Side-chain edits at a minibinder's interface with a heme-degrading domain

The starting design is a 63-residue minibinder that rests a helix and a strand against its target, a heme-degrading domain-containing protein from the Terrabacteria group.

The target sequence: MNILGGFIMCENLNILKKQEELLQFDHFSNNDAFELGSFMVSYARKHNITIAVSIRLNNGCILFQHCPDGTNLLNQKWMERKFNSVKLMERSSLLSTFTFEHDKDTLETHALSNKDYALCGGGFPIRIKDSQTVIGVIIASNLYHISDHEFIISCLKEYLNCPDAPAFPYTLPE

The starting binder: SAAELVREKAERYREANPGEKDEEVLLDAAIRVPGEPFEVDVGDYRATRRDEDGQPRIRVERR

On the binder's second helix, Glu24, Leu27 and Asp28 gather around target Tyr144, while Ile31 and Arg32 meet target Phe98. Its third strand pairs, backbone to backbone, with a target loop at Pro169 and Thr171. All structures and binding outcomes here are computational estimates, never measured. Each trial edits the current lead, the best design so far.

What does p.Asp28Thr + p.Ile58Val do to the starting design? It is predicted to be severely damaging, leaving no reliable pose. Binder Asp28 hydrogen-bonds to target Tyr144 and His145, which the uncharged, branched threonine may fail to do. Binder Ile58 bonds through its backbone, which valine shares.

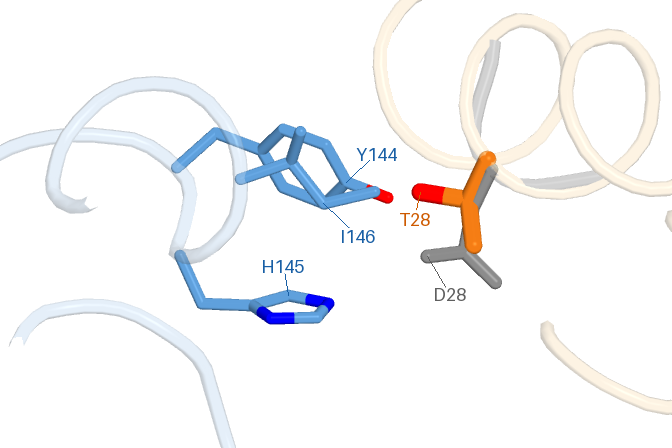
The p.Asp28Thr variant on the earlier pose, with the old side chain gray, the new one orange, and target Tyr144, His145 and Ile146 blue. Throughout, dashed lines are the polar contacts of just the one model drawn; the description keeps to bonds found in a majority of the models.

How does p.Glu24Arg + p.Arg57Val fare? The prediction is strongly damaging, with no trustworthy placement. The edits reverse a charge against target Tyr144 and shorten a side chain lying on target Pro169; either could be responsible.

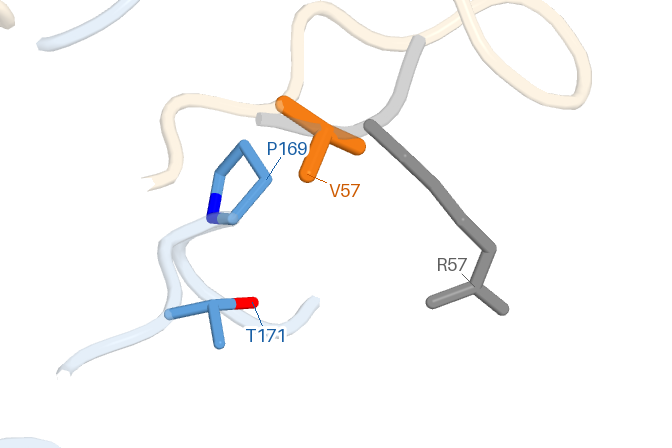
The p.Arg57Val edit beside target Pro169 and Thr171.

What about p.Leu27Phe + p.Arg59Ala? This pair is predicted to be very damaging, and the pose becomes uncertain. Binder Leu27 nestles among target Tyr144, Tyr170 and Leu172, where a rigid ring may not fit. Alanine also trims a side chain touching target Thr171.

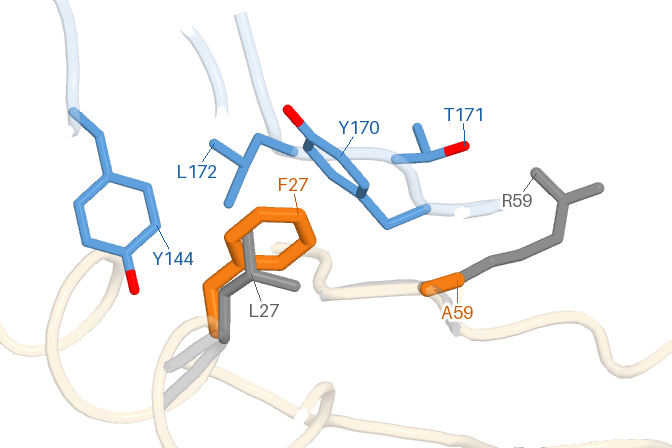
The p.Leu27Phe + p.Arg59Ala variant on the earlier pose, with target Tyr144, Tyr170, Thr171 and Leu172.

What comes of p.Glu24Gln + p.Leu27Met? It is predicted to be highly damaging, with no dependable docking. Both original residues touch target Tyr144, so the lost charge or methionine's extra flexibility might unsettle that patch.

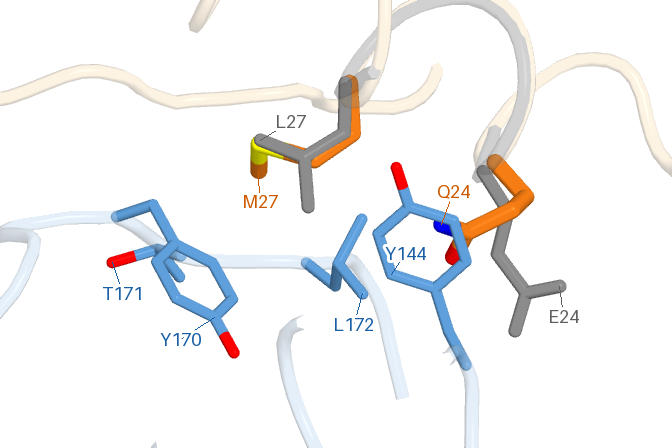
The p.Glu24Gln + p.Leu27Met variant on the earlier pose, near target Tyr144, Tyr170 and Leu172.

How does the binder take p.Glu20Arg + p.Pro34Asp? These edits are predicted to be advantageous, and both enter the current lead. Neither loop position had a consistent partner before. Now binder Arg20 grazes target Tyr144 and binder Asp34 rests on target Ile8, plausibly widening the interface.

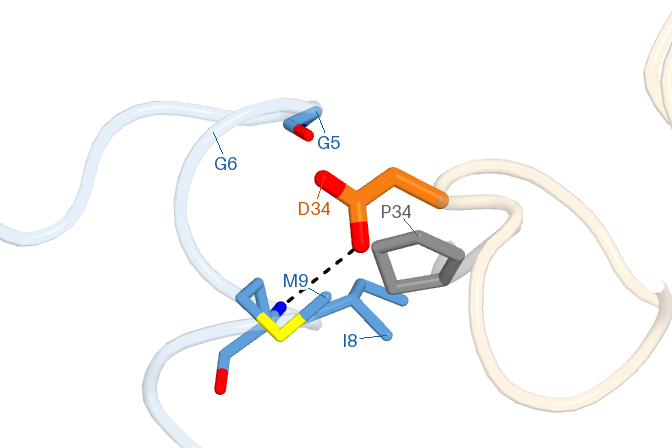
The p.Pro34Asp edit near target Ile8 and Met9, with the old binder laid onto the new pose.

What happens with p.Glu24Lys + p.Arg62Lys? The computed effect is severely damaging. Binder position 24 still lies against target Tyr144, and position 62 still brushes target Pro173, so the contacts offer no explanation. Charge reversal at 24 is one possibility.

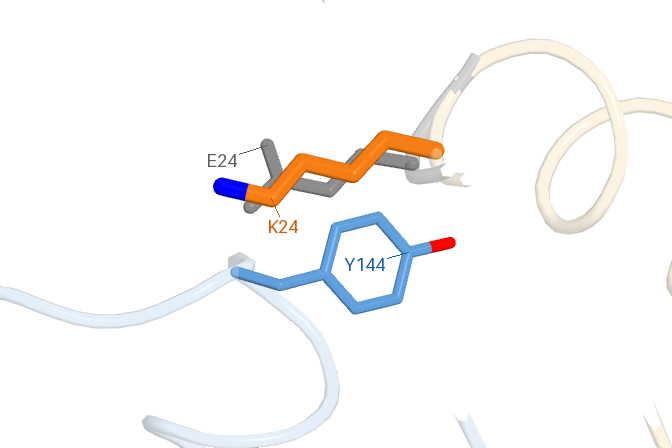
The p.Glu24Lys edit beside target Tyr144.

Where does p.Arg32Asn + p.Gln55Ile land? It is predicted to be strongly damaging. Binder Arg32 leans on target Phe98 and forms a salt bridge with target Glu101, whereas the short, neutral asparagine meets target Met9. The binder shifts: its Lys9 and Arg12 take over Glu101, and its second helix loses packing against target Leu172 and Tyr144. Binder position 55 has no regular contact before or after, which suggests that Arg32 helps position the helix.

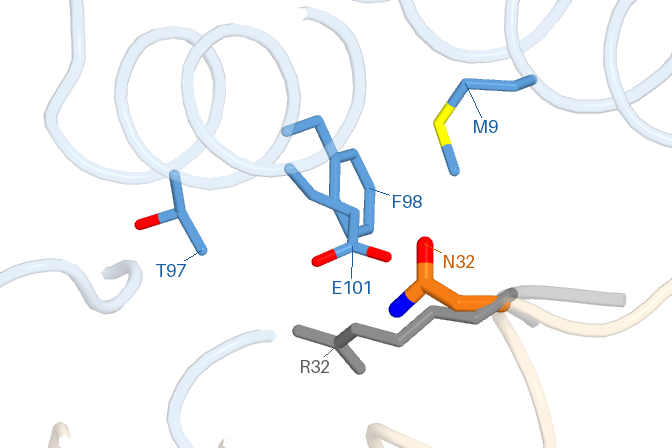
The p.Arg32Asn edit with target Met9, Thr97, Phe98 and Glu101.

And p.Glu23Phe + p.Val60Glu? The pair is predicted to be very damaging, and no clear pose emerges. In the current lead, binder Glu23 touches target Leu172 and binder Val60 touches target Pro173. A ring may crowd the first site, while a charge may suit the nonpolar proline poorly.

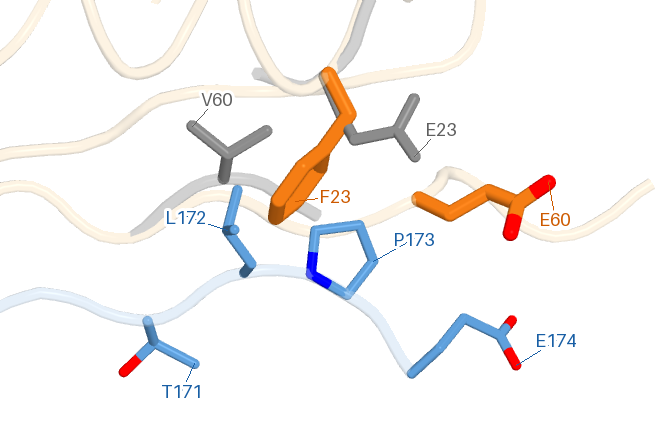
The p.Glu23Phe + p.Val60Glu variant on the earlier pose, beside target Leu172 and Pro173.

What is the effect of p.Gln55Ile + p.Arg59Ala? It is predicted to be highly advantageous, and the current lead takes both edits. Neither position held a persistent contact just before. Binder Ile55 now sits on target Pro169, Ala59 skims target Thr171, and binder Pro56 gains contact with target Glu11. Nonpolar packing on the proline is a plausible reason, though neither edit is isolated. Each appeared in an earlier losing pair, casting suspicion on their partners, p.Arg32Asn and p.Leu27Phe.

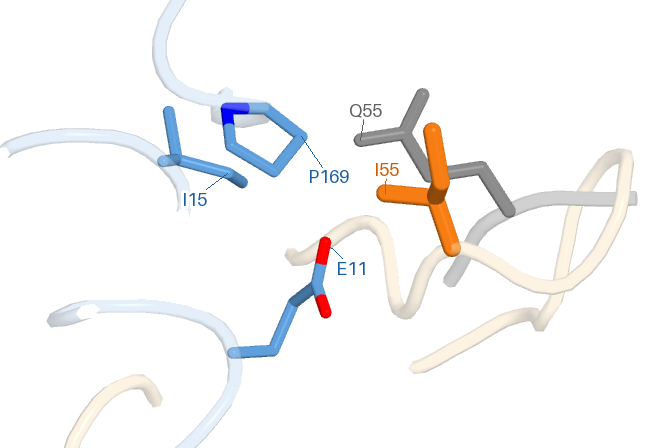
The p.Gln55Ile edit with target Glu11, Ile15 and Pro169.

How does p.Asp28Asn + p.Arg49Ser compare? Its predicted effect is severely damaging. Binder Asn28 loses the hydrogen bonds to target Tyr144 and His145. The pose moves, separating binder Ile31 from target Asn12 and binder Pro56 from target Glu11. Binder position 49 lacks a stable partner either way, and asparagine is close to aspartate in shape, so the carboxylate probably matters.

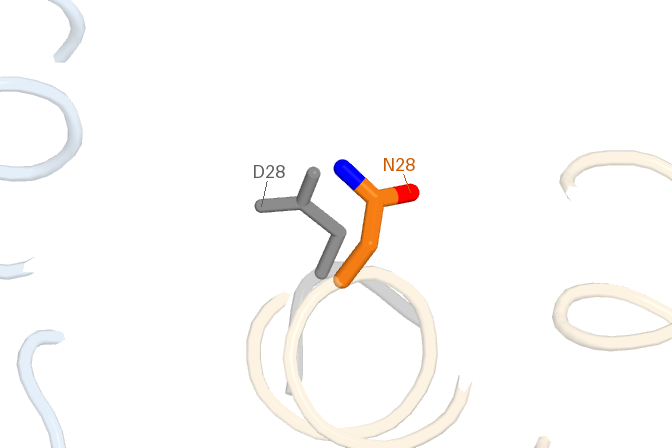
The p.Asp28Asn edit, with the old binder laid onto the new pose and no target residue near enough to draw.

What follows from p.Asp34Glu + p.Arg57Ile? The pair is predicted to be strongly damaging, with the binder's position unresolved. Binder Asp34 lies against target Phe7 and Ile8 and hydrogen-bonds to the Ile8 backbone, a geometry that an extra carbon could spoil. Replacing arginine with branched isoleucine at target Pro169 may also contribute.

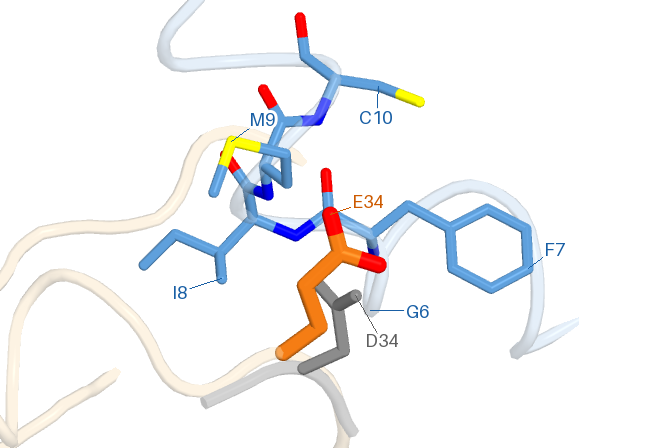
The p.Asp34Glu variant on the earlier pose, near target Phe7, Ile8 and Met9.

What does p.Glu24Ser + p.Gly35Gln bring? A very damaging change is predicted, without a convincing pose. Serine may be too short to cover target Tyr144. Binder Gly35 has no regular target contact, but its loop may need glycine's flexibility.

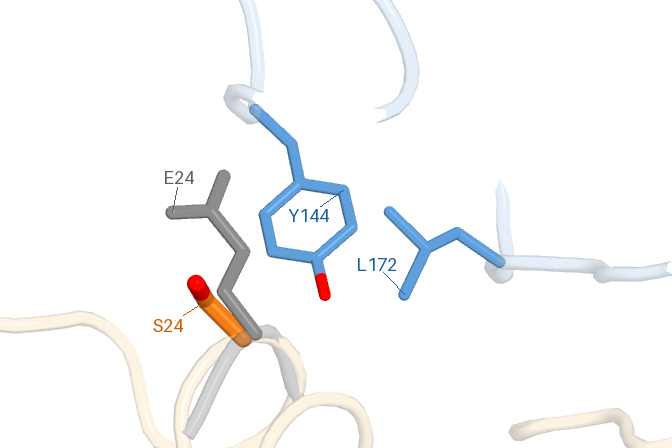
The p.Glu24Ser variant on the earlier pose, with target Tyr144 and Leu172.

How about p.Glu24Gly + p.Arg49Pro? It is predicted to be highly damaging, and the binder cannot be placed reliably. Glycine removes a side chain touching target Tyr144. The fold could suffer too, since glycine tends to weaken helices and proline disrupts strands.

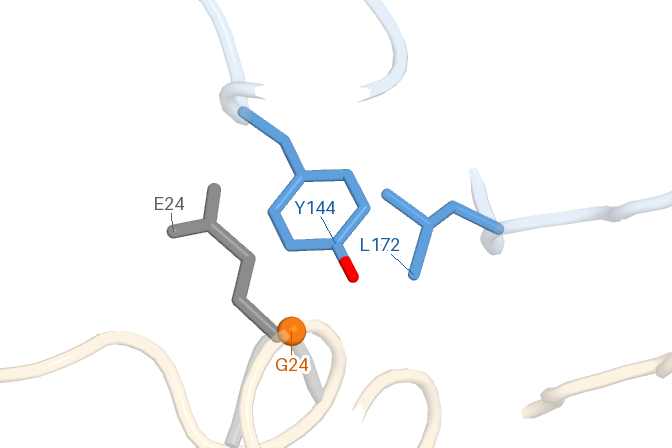
The p.Glu24Gly variant on the earlier pose, with target Tyr144 and Leu172.

What results from p.Glu24Asp + p.Ile31Ala? Together they are predicted to be severely damaging, leaving the pose in doubt. Aspartate keeps the charge beside target Tyr144 but has less reach. Alanine could preserve binder Ile31's backbone hydrogen bond to target Asn12, but probably little of its packing on target Phe98.

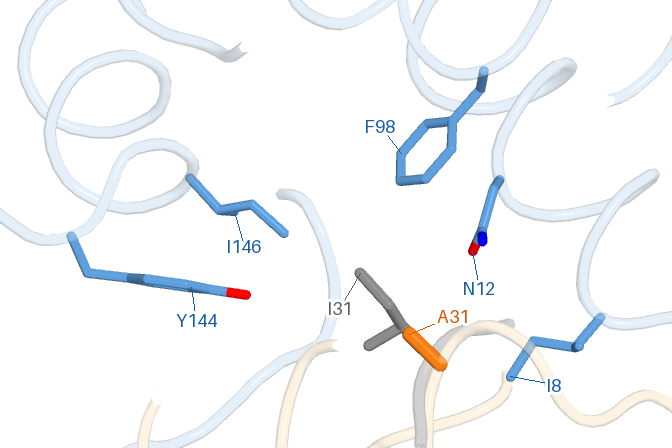
The p.Ile31Ala variant on the earlier pose, near target Asn12, Phe98 and Ile146.

How does p.Pro56Ala + p.Val60Phe turn out? It is predicted to be very damaging, with no settled arrangement. Binder Pro56 touches target Ile8 and Glu11, while binder Val60 pairs with the backbone of target Thr171 and rests on Pro173. Losing proline's rigidity or adding a bulky ring might disturb the strand.

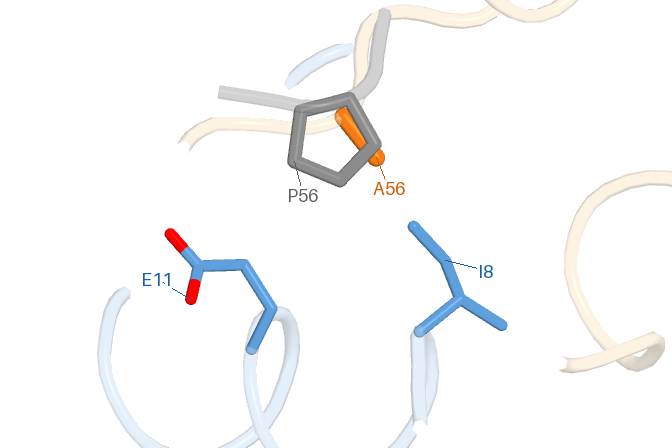
The p.Pro56Ala edit beside target Ile8 and Glu11.

What does p.Asp51Arg + p.Ile58Val do? The pair is predicted to be advantageous and joins the current lead. Binder Asp51 had no consistent partner, but the longer, positive arginine forms a salt bridge with target Glu11, a likely source of the gain. Val58 keeps the backbone pairing, hinting that p.Asp28Thr was the trouble in the first trial. Elsewhere, binder Arg57 gains packing and a hydrogen bond with target Tyr170, and binder Ile31 trades its bond to target Asn12 for contact with Phe168.

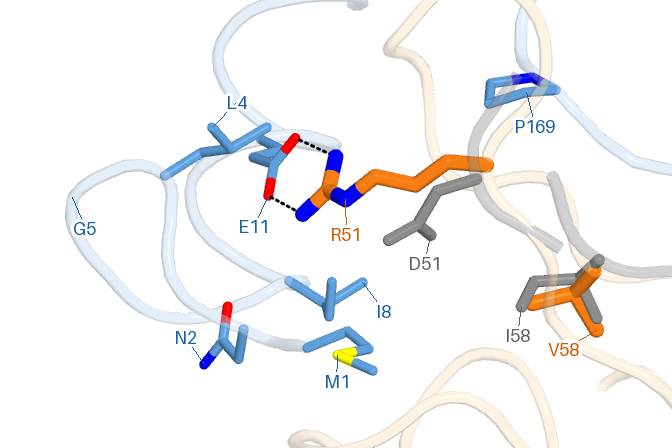
The p.Asp51Arg + p.Ile58Val edits with target Ile8, Glu11 and Pro169.

And p.Ile31Ser + p.Ile55Met? The prediction is strongly damaging, with no credible pose. Binder Ile31 lies against target Phe98 and Phe168, an aromatic surface that small, polar serine probably covers poorly. Methionine may also sit less snugly on target Pro169.

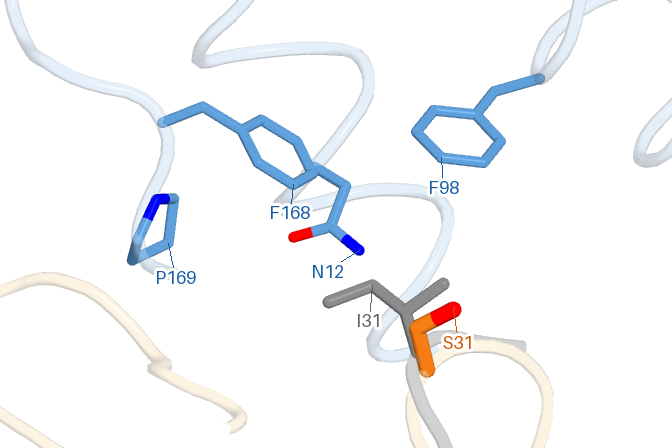
The p.Ile31Ser variant on the earlier pose, near target Asn12, Phe98 and Phe168.

How does p.Arg51Leu + p.Val58Trp fare? It is predicted to be damaging. Leucine gives up the salt bridge to target Glu11. Tryptophan keeps the backbone pairing and touches target Asn12, Phe168 and Pro169, and binder Ile31 regains its bond to Asn12. However, binder Ile55, Pro56 and Arg57 lose packing on target Pro169, Ile8 and Tyr170 respectively, so the large ring may displace its neighbours.

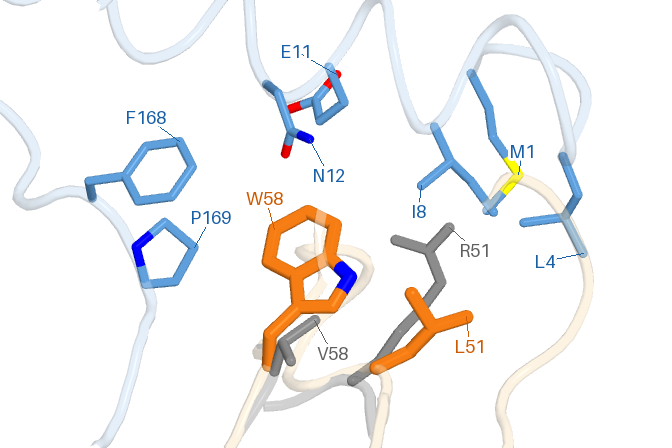
The p.Arg51Leu + p.Val58Trp edits with target Glu11, Asn12, Phe168 and Pro169.

The best design overall carries p.Glu20Arg + p.Pro34Asp + p.Asp51Arg + p.Gln55Ile + p.Ile58Val + p.Arg59Ala. It has a confidently modelled interface and is predicted to bind far better than the start.

Its sequence: SAAELVREKAERYREANPGRKDEEVLLDAAIRVDGEPFEVDVGDYRATRRREDGIPRVAVERR

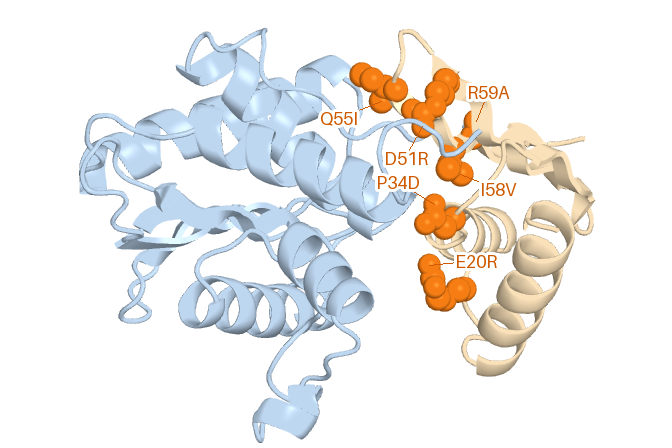
The whole final complex, with the target pale blue, the binder pale orange and side chains that differ from the start as orange spheres.

For this target, the predictions favor a closely fitted helix beside a paired strand, though edits always came in twos, so single-position preferences are inferences. On the binder's helix, they favor Glu24 and Leu27 against target Tyr144, the Asp28 carboxylate at target Tyr144 and His145, hydrophobic Ile31 on target Phe98 and Phe168, and long, positive Arg32 at target Glu101. Along the strand, they favor compact, branched side chains at 58 and 60, whose backbones pair with target Pro169 and Thr171. Around this core, they favor a short acid at binder position 34 near target Ile8, arginine at 51 facing target Glu11, and isoleucine at 55 on target Pro169.

The same predictions argue against replacing binder Glu24, neutralizing Asp28 or Arg32, shrinking Ile31, putting an acid at 60, or introducing bulky aromatic rings at 23, 27, 58 or 60.